Target: biotin-requiring enzyme from Actinomycetota (possibly a single domain).

Target sequence: MAATVKLPKFGLTMEEATINEWVVGVGEAIEQGQTLATIESEKVEMELPSPASGIVAEHLVAVGETVPLGTPVAVIVADAAELESYEPRGG

Starting antibody Fv, numbered sequentially along each chain: VH: EVQLVQSGAEVKKPGSSVKVSCKASGYTLTFNAMHWVRQAPGQGLEWIGEIFAEYDLIKYNQKFKDRATLTVDKSTSTAYMELSSLRSEDTAVYYCARKATLPHLLIEDVWGQGTLVTVSS VL: DIQMTQSPSSVSASVGDRVTITCKASQSIRKYLAWYQQKPGKSPKLLIYKANNLGSGVPSRFSDSGSGTDFTLTISSLQPEDFATYFCQQIYYFPYTFGGGTKVEIK

Modelled complex:
């Protein structure tokens, strides 16, 4: 089962964030809690950890792109078999 | 100013447990991990684990997985590290640390002052 | 676990000297390395984070280089306040391991 990574809500006043860097690339393994990306909101850089272990199947948002909080930004699949059957959403 | 203030030094007997507190004050981002690191006398630094309280994510260095417990009390902004089944080699200064990014992307880490835990018979 | 091999373990130097400290990772950590300074009885202090991101208040005489497995911290002109122990830490794979440290001492 694929897991969708969404931008979390950062406090009450933050409404959007920018992807500064994808730390773990598409096709690479990732462990739950490992930093997947760095993001920036209101000039504050934060780490975005993966909610799941598996393989990064897709980055849905480009570096430098600003999107609303709650936006899906990445997809994590459980293993290589799920990766092979994964249907790209962005592209 | 962001500060991390840790509980005081402790002397413990082998086989017992210790619980070190780390109280955060000032501006602190809720999604930055709290890290725990220790340093035995005259030795280097050793990463124990981290807790992302807002994500309910905890990662332990495998060396400590069976003995360490990381928790956060959000109502008091206090993190805790508990280490059980203490041995003499657990004698160390225990630090909490949290990265605090000030406005305009200034990078600053914040470390507690350290808590000396001495394990002796 | 990723082993971080730091060298030298100590160096004797004079004020004004150029000091170079190296860290080698047992596998690629890309640029995800931090450098810390620690004075006796004090907590570590971040010097550099993820290549060329100087910590707050860190003087420009501190710089780093490297990517992948081989990393170098350079102090271009050693000052009296720089006598301390320096640690690298990889921040890419769990557990976030430290190098063994380099003590910079007065010659």
């Amino acid at each position: 089962m694929a897991a969708t990574v969404k931008l979390p809500k950062f406090g009450l006043t933050m409404e959007e964030a920018t992807i500064n860097e994808w730390v773990v690339g598409v096709g690479e393994a990732i462990e739950q809690g490992q930093t997947l990306a760095t993001i920036e909101s209101e000039k504050v850089e934060m780490e975005l950890p993966s909610p799941a272990s598996g393989i990064v199947a897709e980055h849905l948002v480009a570096v430098g792109e600003t999107v609303p909080l709650g936006t899906p930004v990445a997809v994590i699949v459980a293993d290589a078999a799920e990766l092979e059957s994964y249907e790209p959403r962005g592209g | 100013e962001v500060q991390l203030v840790q509980s005081g030094a402790e002397v413990k007997k082998p086989g017992s447990s210790v619980k070190v507190s780390c109280k955060a004050s000032g501006y602190t981002l809720t999604f930055n991990a709290m890290h725990w690191v220790r340093q035995a006398p005259g030795q280097g630094l050793e990463w124990i684990g981290e807790i992302f309280a807002e994500y309910d994510l905890i990662k332990y260095n495998q060396k400590f997985k069976d003995r360490a417990t990381l928790t956060v009390d959000k109502s008091t902004s206090t993190a805790y590290m508990e280490l059980s089944s203490l041995r003499s080699e657990d004698t160390a200064v225990y630090y909490c640390a949290r990265k605090a990014t000030l406005p305009h992307l200034l990078i600053e880490d914040v470390w507690g002052q350290g808590t000396l835990v001495t394990v002796s018979s | 676990d990723i082993q971080m091999t730091q060298s030298p373990s100590s160096v004797s130097a004079s004020v004004g000297d150029r000091v170079t400290i190296t860290c080698k990772a047992s596998q690629s950590i890309r640029k995800y390395l931090a450098w810390y300074q620690q004075k006796p009885g004090k907590s570590p202090k971040l010097l550099i984070y993820k290549a060329n991101n100087l910590g707050s208040g860190v003087p420009s005489r501190f710089s780093d280089s490297g990517s992948g497995t081989d990393f170098t911290l350079t102090i271009s002109s050693l000052q009296p306040e720089d006598f301390a122990t320096y640690f690298c830490q990889q921040i890419y794979y769990f557990p976030y391991t430290f190098g063994g440290g380099t003590k910079v001492e007065i010659k």

Nothing here was measured; all structures and outcomes were computed predictions.

## Mutant 1

Heavy-chain p.His104Trp + light-chain p.Tyr32Lys ranked far lower than the starting design, which remained the running best. Light-chain Tyr32 had hydrogen-bonded to target Glu21 and lain against Glu21 and Val23, while heavy-chain His104 only grazed target Lys43. The mutant could not be placed reliably. Losing the tyrosine was a plausible cause, but neither substitution was isolated.

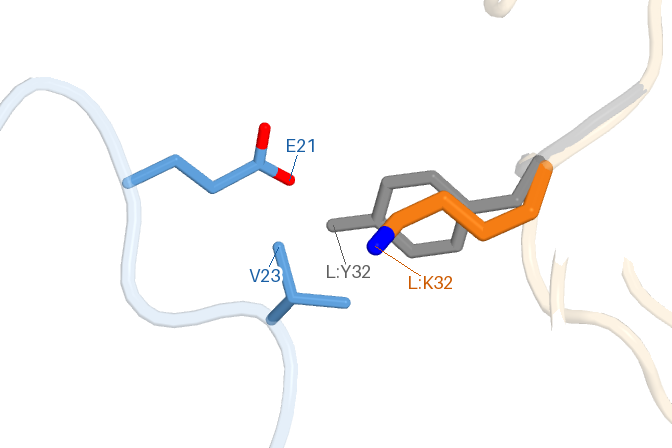
Light-chain p.Tyr32Lys laid onto the earlier pose, with the old side chain gray, the new one orange, and target Glu21 and Val23 blue. Each close-up shows one of several predicted models, with close polar atoms joined by dashes; only those that persist from model to model count as bonds in the text.

## Mutant 2

Heavy-chain p.Leu102Val + light-chain p.Arg30Ser was predicted to weaken binding greatly. Light-chain Arg30 had hydrogen-bonded to the backbone of target Val23, and heavy-chain Leu102 had brushed target Lys43. No dependable complex emerged. Serine may have been too short for that bond, though either substitution could have been responsible.

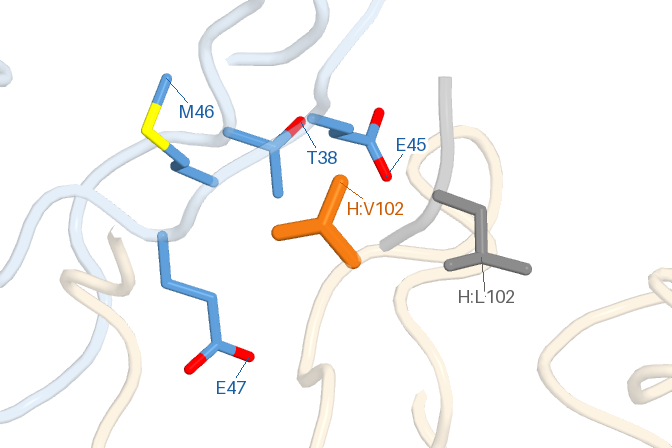
Heavy-chain p.Leu102Val overlaid on the earlier pose, with target Thr38, Glu45, Met46 and Glu47.

## Mutant 3

Predicted affinity was much lower with heavy-chain p.Phe52Trp + light-chain p.Tyr32His. Heavy-chain Phe52 had rested on target Pro49, and light-chain Tyr32 on target Glu21 and Val23. The new binding mode was uncertain, suggesting that aromatic character alone was insufficient at one or both positions.

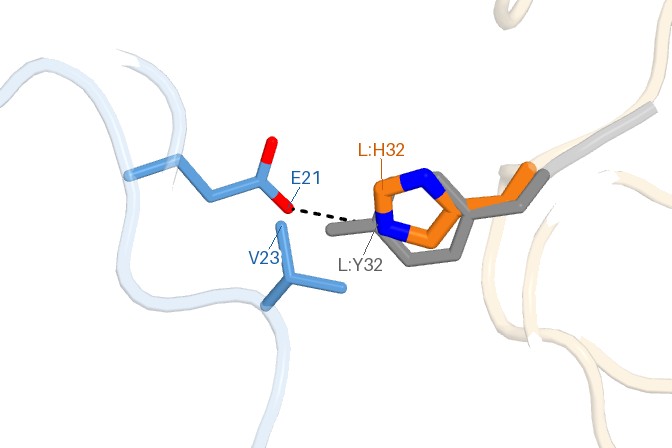
Light-chain p.Tyr32His with target Glu21 and Val23.

## Mutant 4

Heavy-chain p.Phe31Glu was predicted to be severely damaging. The phenylalanine had packed against target Lys9 and Phe10, whereas the mutant had no trustworthy pose. A carboxylate probably could not replace that nonpolar surface, even with a lysine nearby.

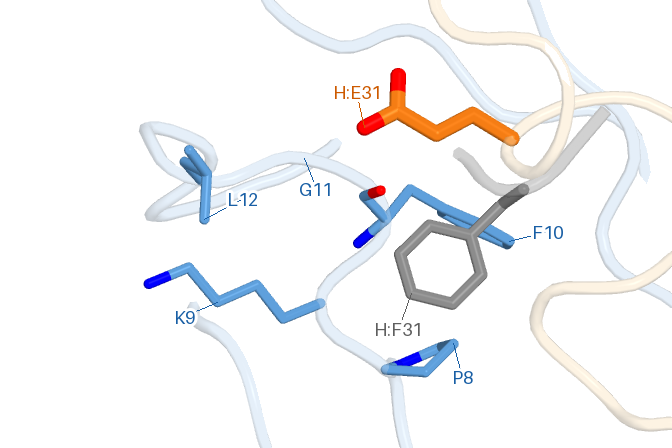
Heavy-chain p.Phe31Glu with the target stretch from Pro8 to Leu12.

## Mutant 5

Light-chain p.Phe94Tyr gave a far poorer predicted binder. The original ring had lain across target Glu31, Gly33 and Gln34. That spot may have left no room for an added hydroxyl, but the mutant's placement was too doubtful to confirm this.

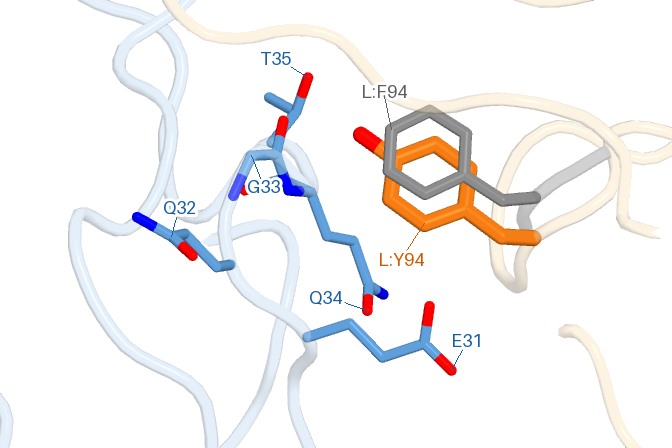
Light-chain p.Phe94Tyr with the target loop from Glu31 to Thr35.

## Mutant 6

Heavy-chain p.Tyr27Asp was predicted to be tolerated, ranking about level with the running best, and was not kept. Neither residue engaged the target consistently. Elsewhere, heavy-chain Phe52 gained packing with target Glu47, while heavy-chain Leu105 lost its backbone-to-backbone hydrogen bond with target Lys43 and its packing against Glu45.

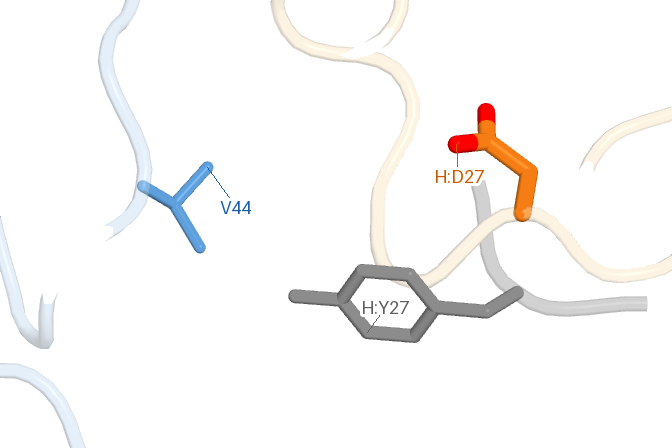
Heavy-chain p.Tyr27Asp with target Val44.

## Mutant 7

Heavy-chain p.Phe31Tyr + light-chain p.Phe94Thr ranked far lower. The pair added a hydroxyl to the ring beside target Lys9 and Phe10 and removed the ring covering target Glu31, Gly33 and Gln34. No reliable pose resulted, and the two effects could not be separated.

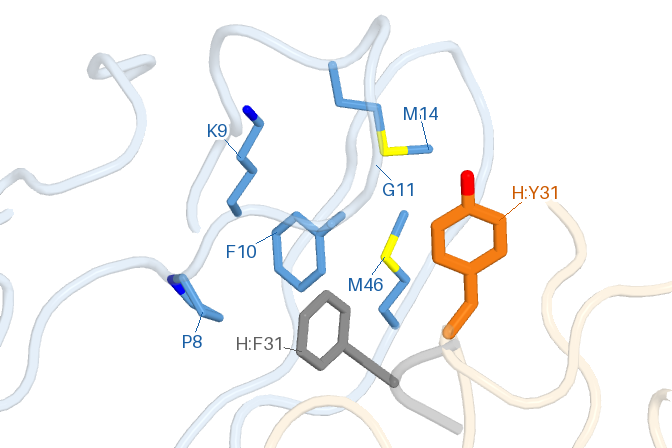
Heavy-chain p.Phe31Tyr with target Pro8 to Gly11, Met14 and Met46.

## Mutant 8

With heavy-chain p.Leu29Ile + p.Thr101Arg, predicted affinity was far lower. Heavy-chain Thr101 had touched target Val44 and hydrogen-bonded to the Glu45 backbone; heavy-chain Leu29 had no lasting contact. The mutant's pose was unresolved. Arginine may have been too long to fit against the target strand, although the isoleucine could also have contributed.

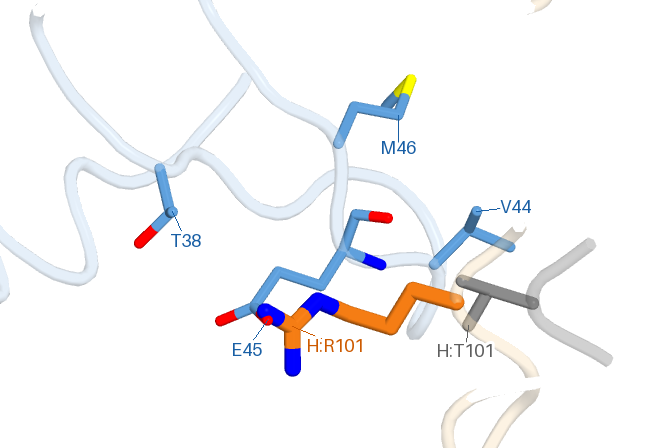
Heavy-chain p.Thr101Arg superposed on the earlier pose, with target Thr38, Val44, Glu45 and Met46.

## Mutant 9

Light-chain p.Arg30Trp was predicted to weaken binding sharply. Arginine had reached the backbone of target Val23, and no convincing complex was modelled with tryptophan. Together with the serine mutant, this suggested a need for a long, flexible hydrogen-bond donor.

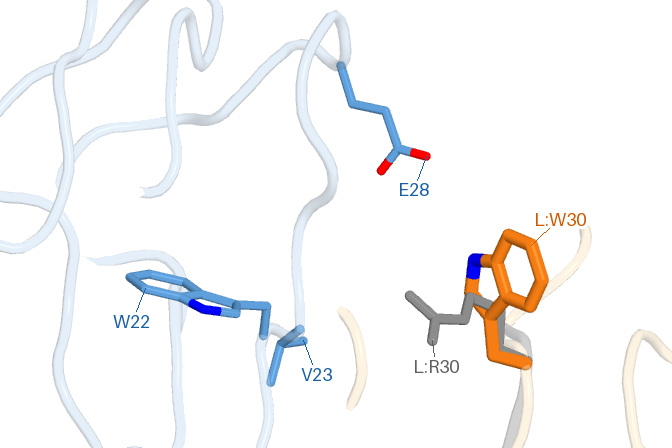
Light-chain p.Arg30Trp laid onto the earlier pose, with target Trp22, Val23 and Glu28.

## Mutant 10

Heavy-chain p.Leu29Phe produced a much poorer predicted binder. Contacts did not explain this, since the leucine had no persistent target partner and the mutant could not be positioned with confidence. The larger ring may have distorted CDR-H1.

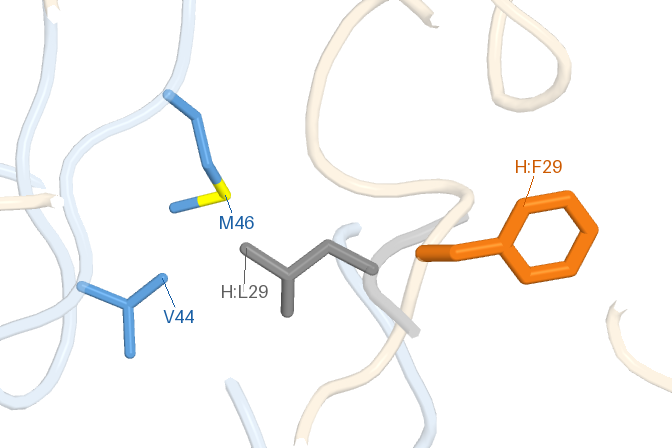
Heavy-chain p.Leu29Phe with target Val44 and Met46.

## Mutant 11

Heavy-chain p.Glu54Tyr + p.Glu108Leu ranked higher and became the running best. Neither glutamate had held a target contact, nor did the new leucine. Heavy-chain Tyr54, however, hydrogen-bonded to the backbone of target Lys9 and Phe10 and packed against Phe10 and Met46.

The pose also shifted. Heavy-chain Phe52 and Lys99 settled against target Glu47, and Lys99 gained a hydrogen bond to target Thr35. Heavy-chain Thr101 left target Val44, and heavy-chain Leu105 lost its packing with target Glu40 and its backbone bond to Lys43. The tyrosine's contacts offered one explanation and reduced negative charge facing an acidic target another, so neither substitution could be credited alone.

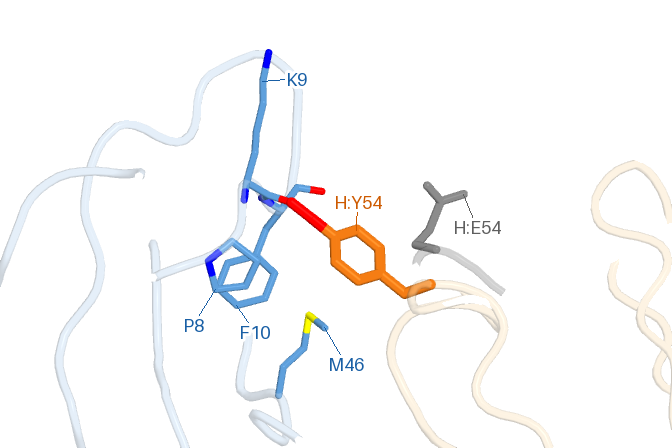
Heavy-chain p.Glu54Tyr with target Pro8, Lys9, Phe10 and Met46.

## Mutant 12

Heavy-chain p.Lys99Arg was predicted to be highly damaging to the running best. Arginine preserved the hydrogen bond to target Thr35 and the packing and salt bridge with Glu47. Heavy-chain Leu102 even gained a backbone hydrogen bond to target Glu45, and heavy-chain Leu106 met target Thr38 and Glu47. The contacts therefore left the drop unexplained.

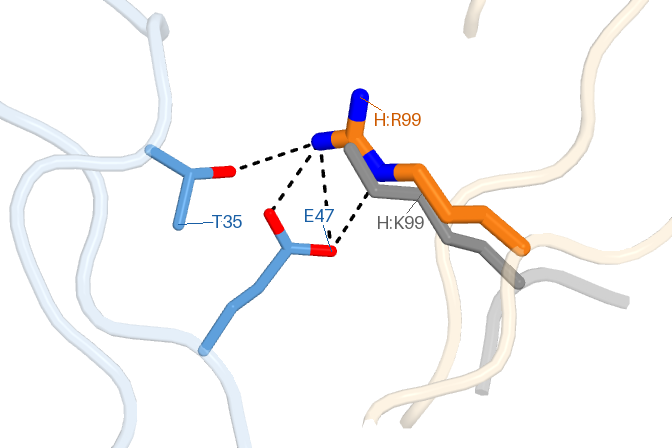
Heavy-chain p.Lys99Arg with target Thr35 and Glu47.

## Mutant 13

Predicted affinity was much lower after heavy-chain p.Leu57Tyr. Leucine had sat against target Gly33, and the mutant yielded no credible pose. So close to the target backbone, a rigid phenol ring was perhaps too bulky.

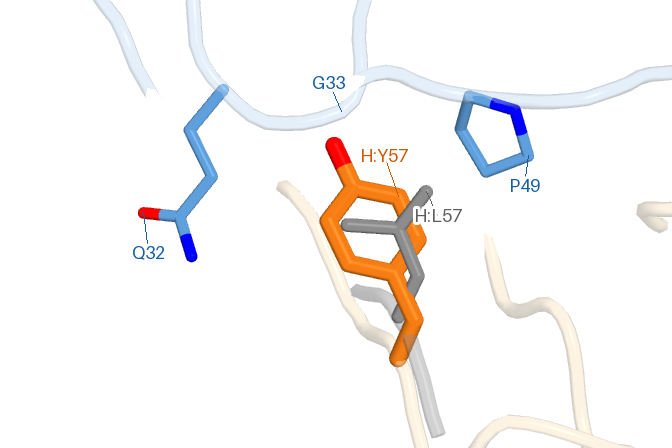
Heavy-chain p.Leu57Tyr overlaid on the earlier pose, with target Gln32, Gly33 and Pro49.

## Mutant 14

Heavy-chain p.Tyr55Phe was predicted to strengthen binding and was carried forward. Tyrosine had contacted target Pro8, Met46 and Pro49 and hydrogen-bonded to the Glu47 backbone. Phenylalanine lost that bond, kept both prolines and exchanged Met46 for target Phe10. In this nonpolar patch, the hydroxyl's bond may not have repaid the cost of shedding water.

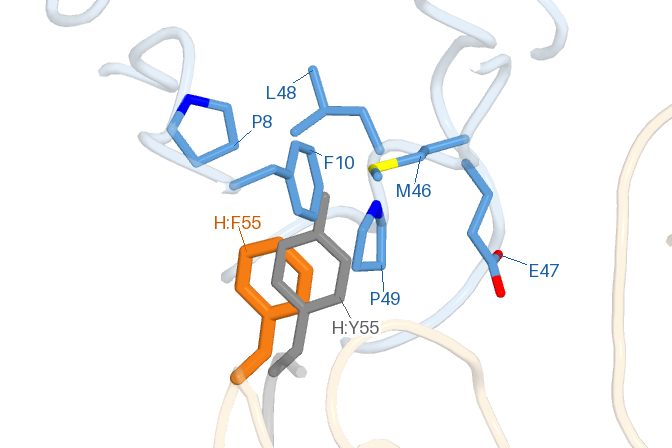
Heavy-chain p.Tyr55Phe with target Pro8, Phe10 and Met46 to Pro49.

## Mutant 15

Heavy-chain p.Lys99His ranked far lower. Histidine touched and hydrogen-bonded to target Glu47, but the salt bridge and the bond to target Thr35 disappeared. Since arginine had also fared badly, lysine's shape and reach probably mattered along with its charge.

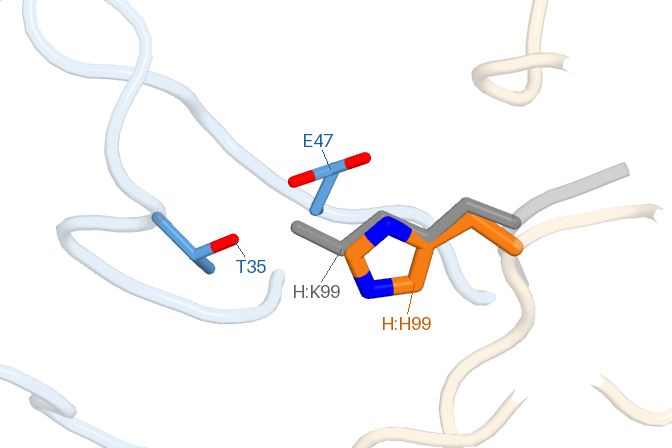
Heavy-chain p.Lys99His with target Thr35 and Glu47.

## Mutant 16

Heavy-chain p.His104Asp left predicted affinity essentially unchanged and was not adopted. In the running best, histidine hydrogen-bonded to target Glu21 through both backbone and side chain. Aspartate kept only the backbone bond and brought a like charge near Glu21, suggesting that this side chain mattered little in that design.

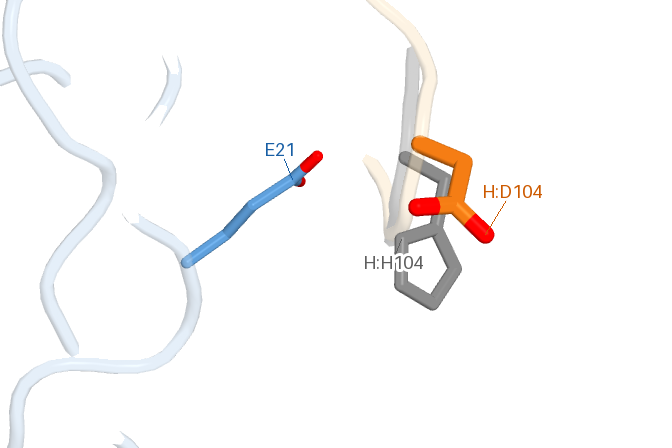
Heavy-chain p.His104Asp with target Glu21.

## Mutant 17

Heavy-chain p.Pro103Lys was predicted to be advantageous and joined the running best. Proline had only skimmed target Glu45, whereas lysine hydrogen-bonded to it through its own backbone. Heavy-chain Thr101 gained a bond to the target Glu45 backbone. Heavy-chain His104 traded its backbone bond to target Glu21 for packing with Asn20 and Glu21, and light-chain Tyr32 stopped packing against that glutamate. The benefit plausibly came from the backbone NH that proline lacks, since no new salt bridge appeared.

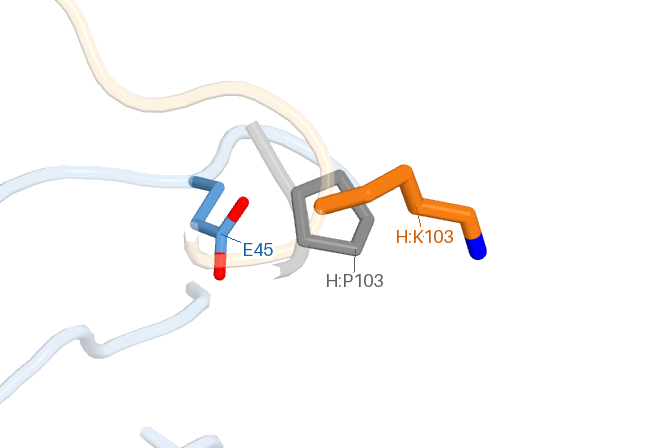
Heavy-chain p.Pro103Lys with target Glu45.

## Mutant 18

Heavy-chain p.Tyr54Trp ranked about the same, so tyrosine stayed. Both rings hydrogen-bonded to the backbone of target Lys9 and lay against Phe10, but tryptophan packed with Gly11 in place of Lys9. Heavy-chain His104 also gained packing with target Glu45. Either aromatic donor apparently suited this loop.

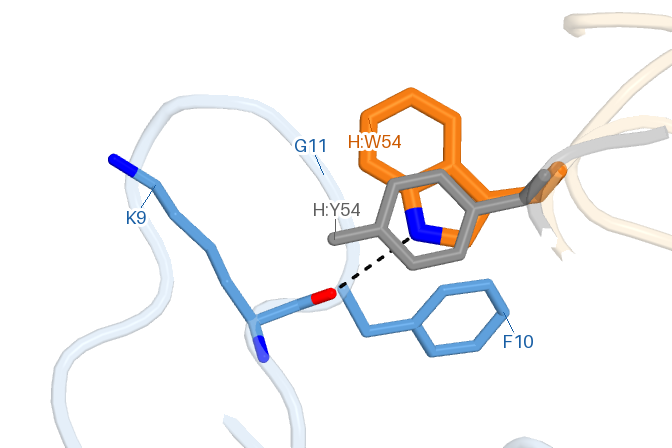
Heavy-chain p.Tyr54Trp with target Lys9, Phe10 and Gly11.

## Overall best

The best design carried heavy-chain p.Glu54Tyr + p.Tyr55Phe + p.Pro103Lys + p.Glu108Leu. It ranked far higher than the start and had a confidently predicted interface.

Final sequence: VH: EVQLVQSGAEVKKPGSSVKVSCKASGYTLTFNAMHWVRQAPGQGLEWIGEIFAYFDLIKYNQKFKDRATLTVDKSTSTAYMELSSLRSEDTAVYYCARKATLKHLLILDVWGQGTLVTVSS VL: DIQMTQSPSSVSASVGDRVTITCKASQSIRKYLAWYQQKPGKSPKLLIYKANNLGSGVPSRFSDSGSGTDFTLTISSLQPEDFATYFCQQIYYFPYTFGGGTKVEIK

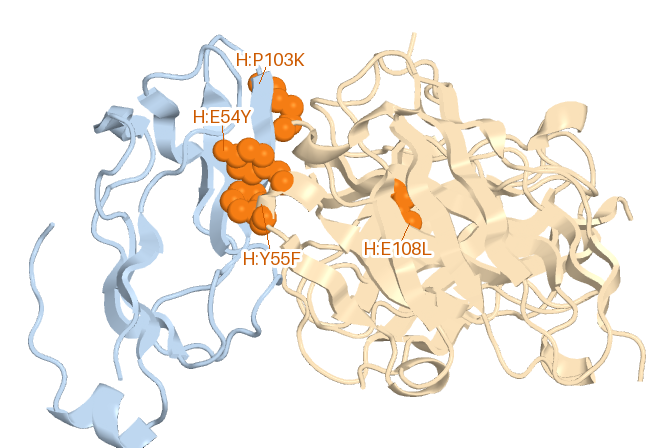
The whole final complex, with the target pale blue, the binder pale orange and side chains differing from the start as orange spheres.

## What the predictions favored

Around target Pro8, Lys9, Phe10 and Pro49, the predictions favored a heavy-chain aromatic cluster: Phe52, a hydrogen-bonding ring (tyrosine or tryptophan) at 54, and phenylalanine over tyrosine at 55. Heavy-chain Phe31 and Leu57 flanked it, against target Gly11 and Gly33 respectively.

Along the target's Glu45 to Glu47 strand, they favored heavy-chain Lys99 for the salt bridge, compact Thr101, and a backbone able to hydrogen-bond at 103. Heavy-chain Lys59 and light-chain Lys31, never varied, paired with target Glu31 and Glu21 respectively. Light-chain Arg30, Tyr32 and Tyr92 supplied hydrogen bonds and packing around target Val23, while light-chain Phe94 covered the target's Gly33 loop with a plain ring.

The predictions argued against glutamate at heavy-chain 31, aromatic bulk at heavy-chain 29 or 57, tryptophan at light-chain 30, a ring hydroxyl at light-chain 94, and arginine or histidine in place of heavy-chain Lys99.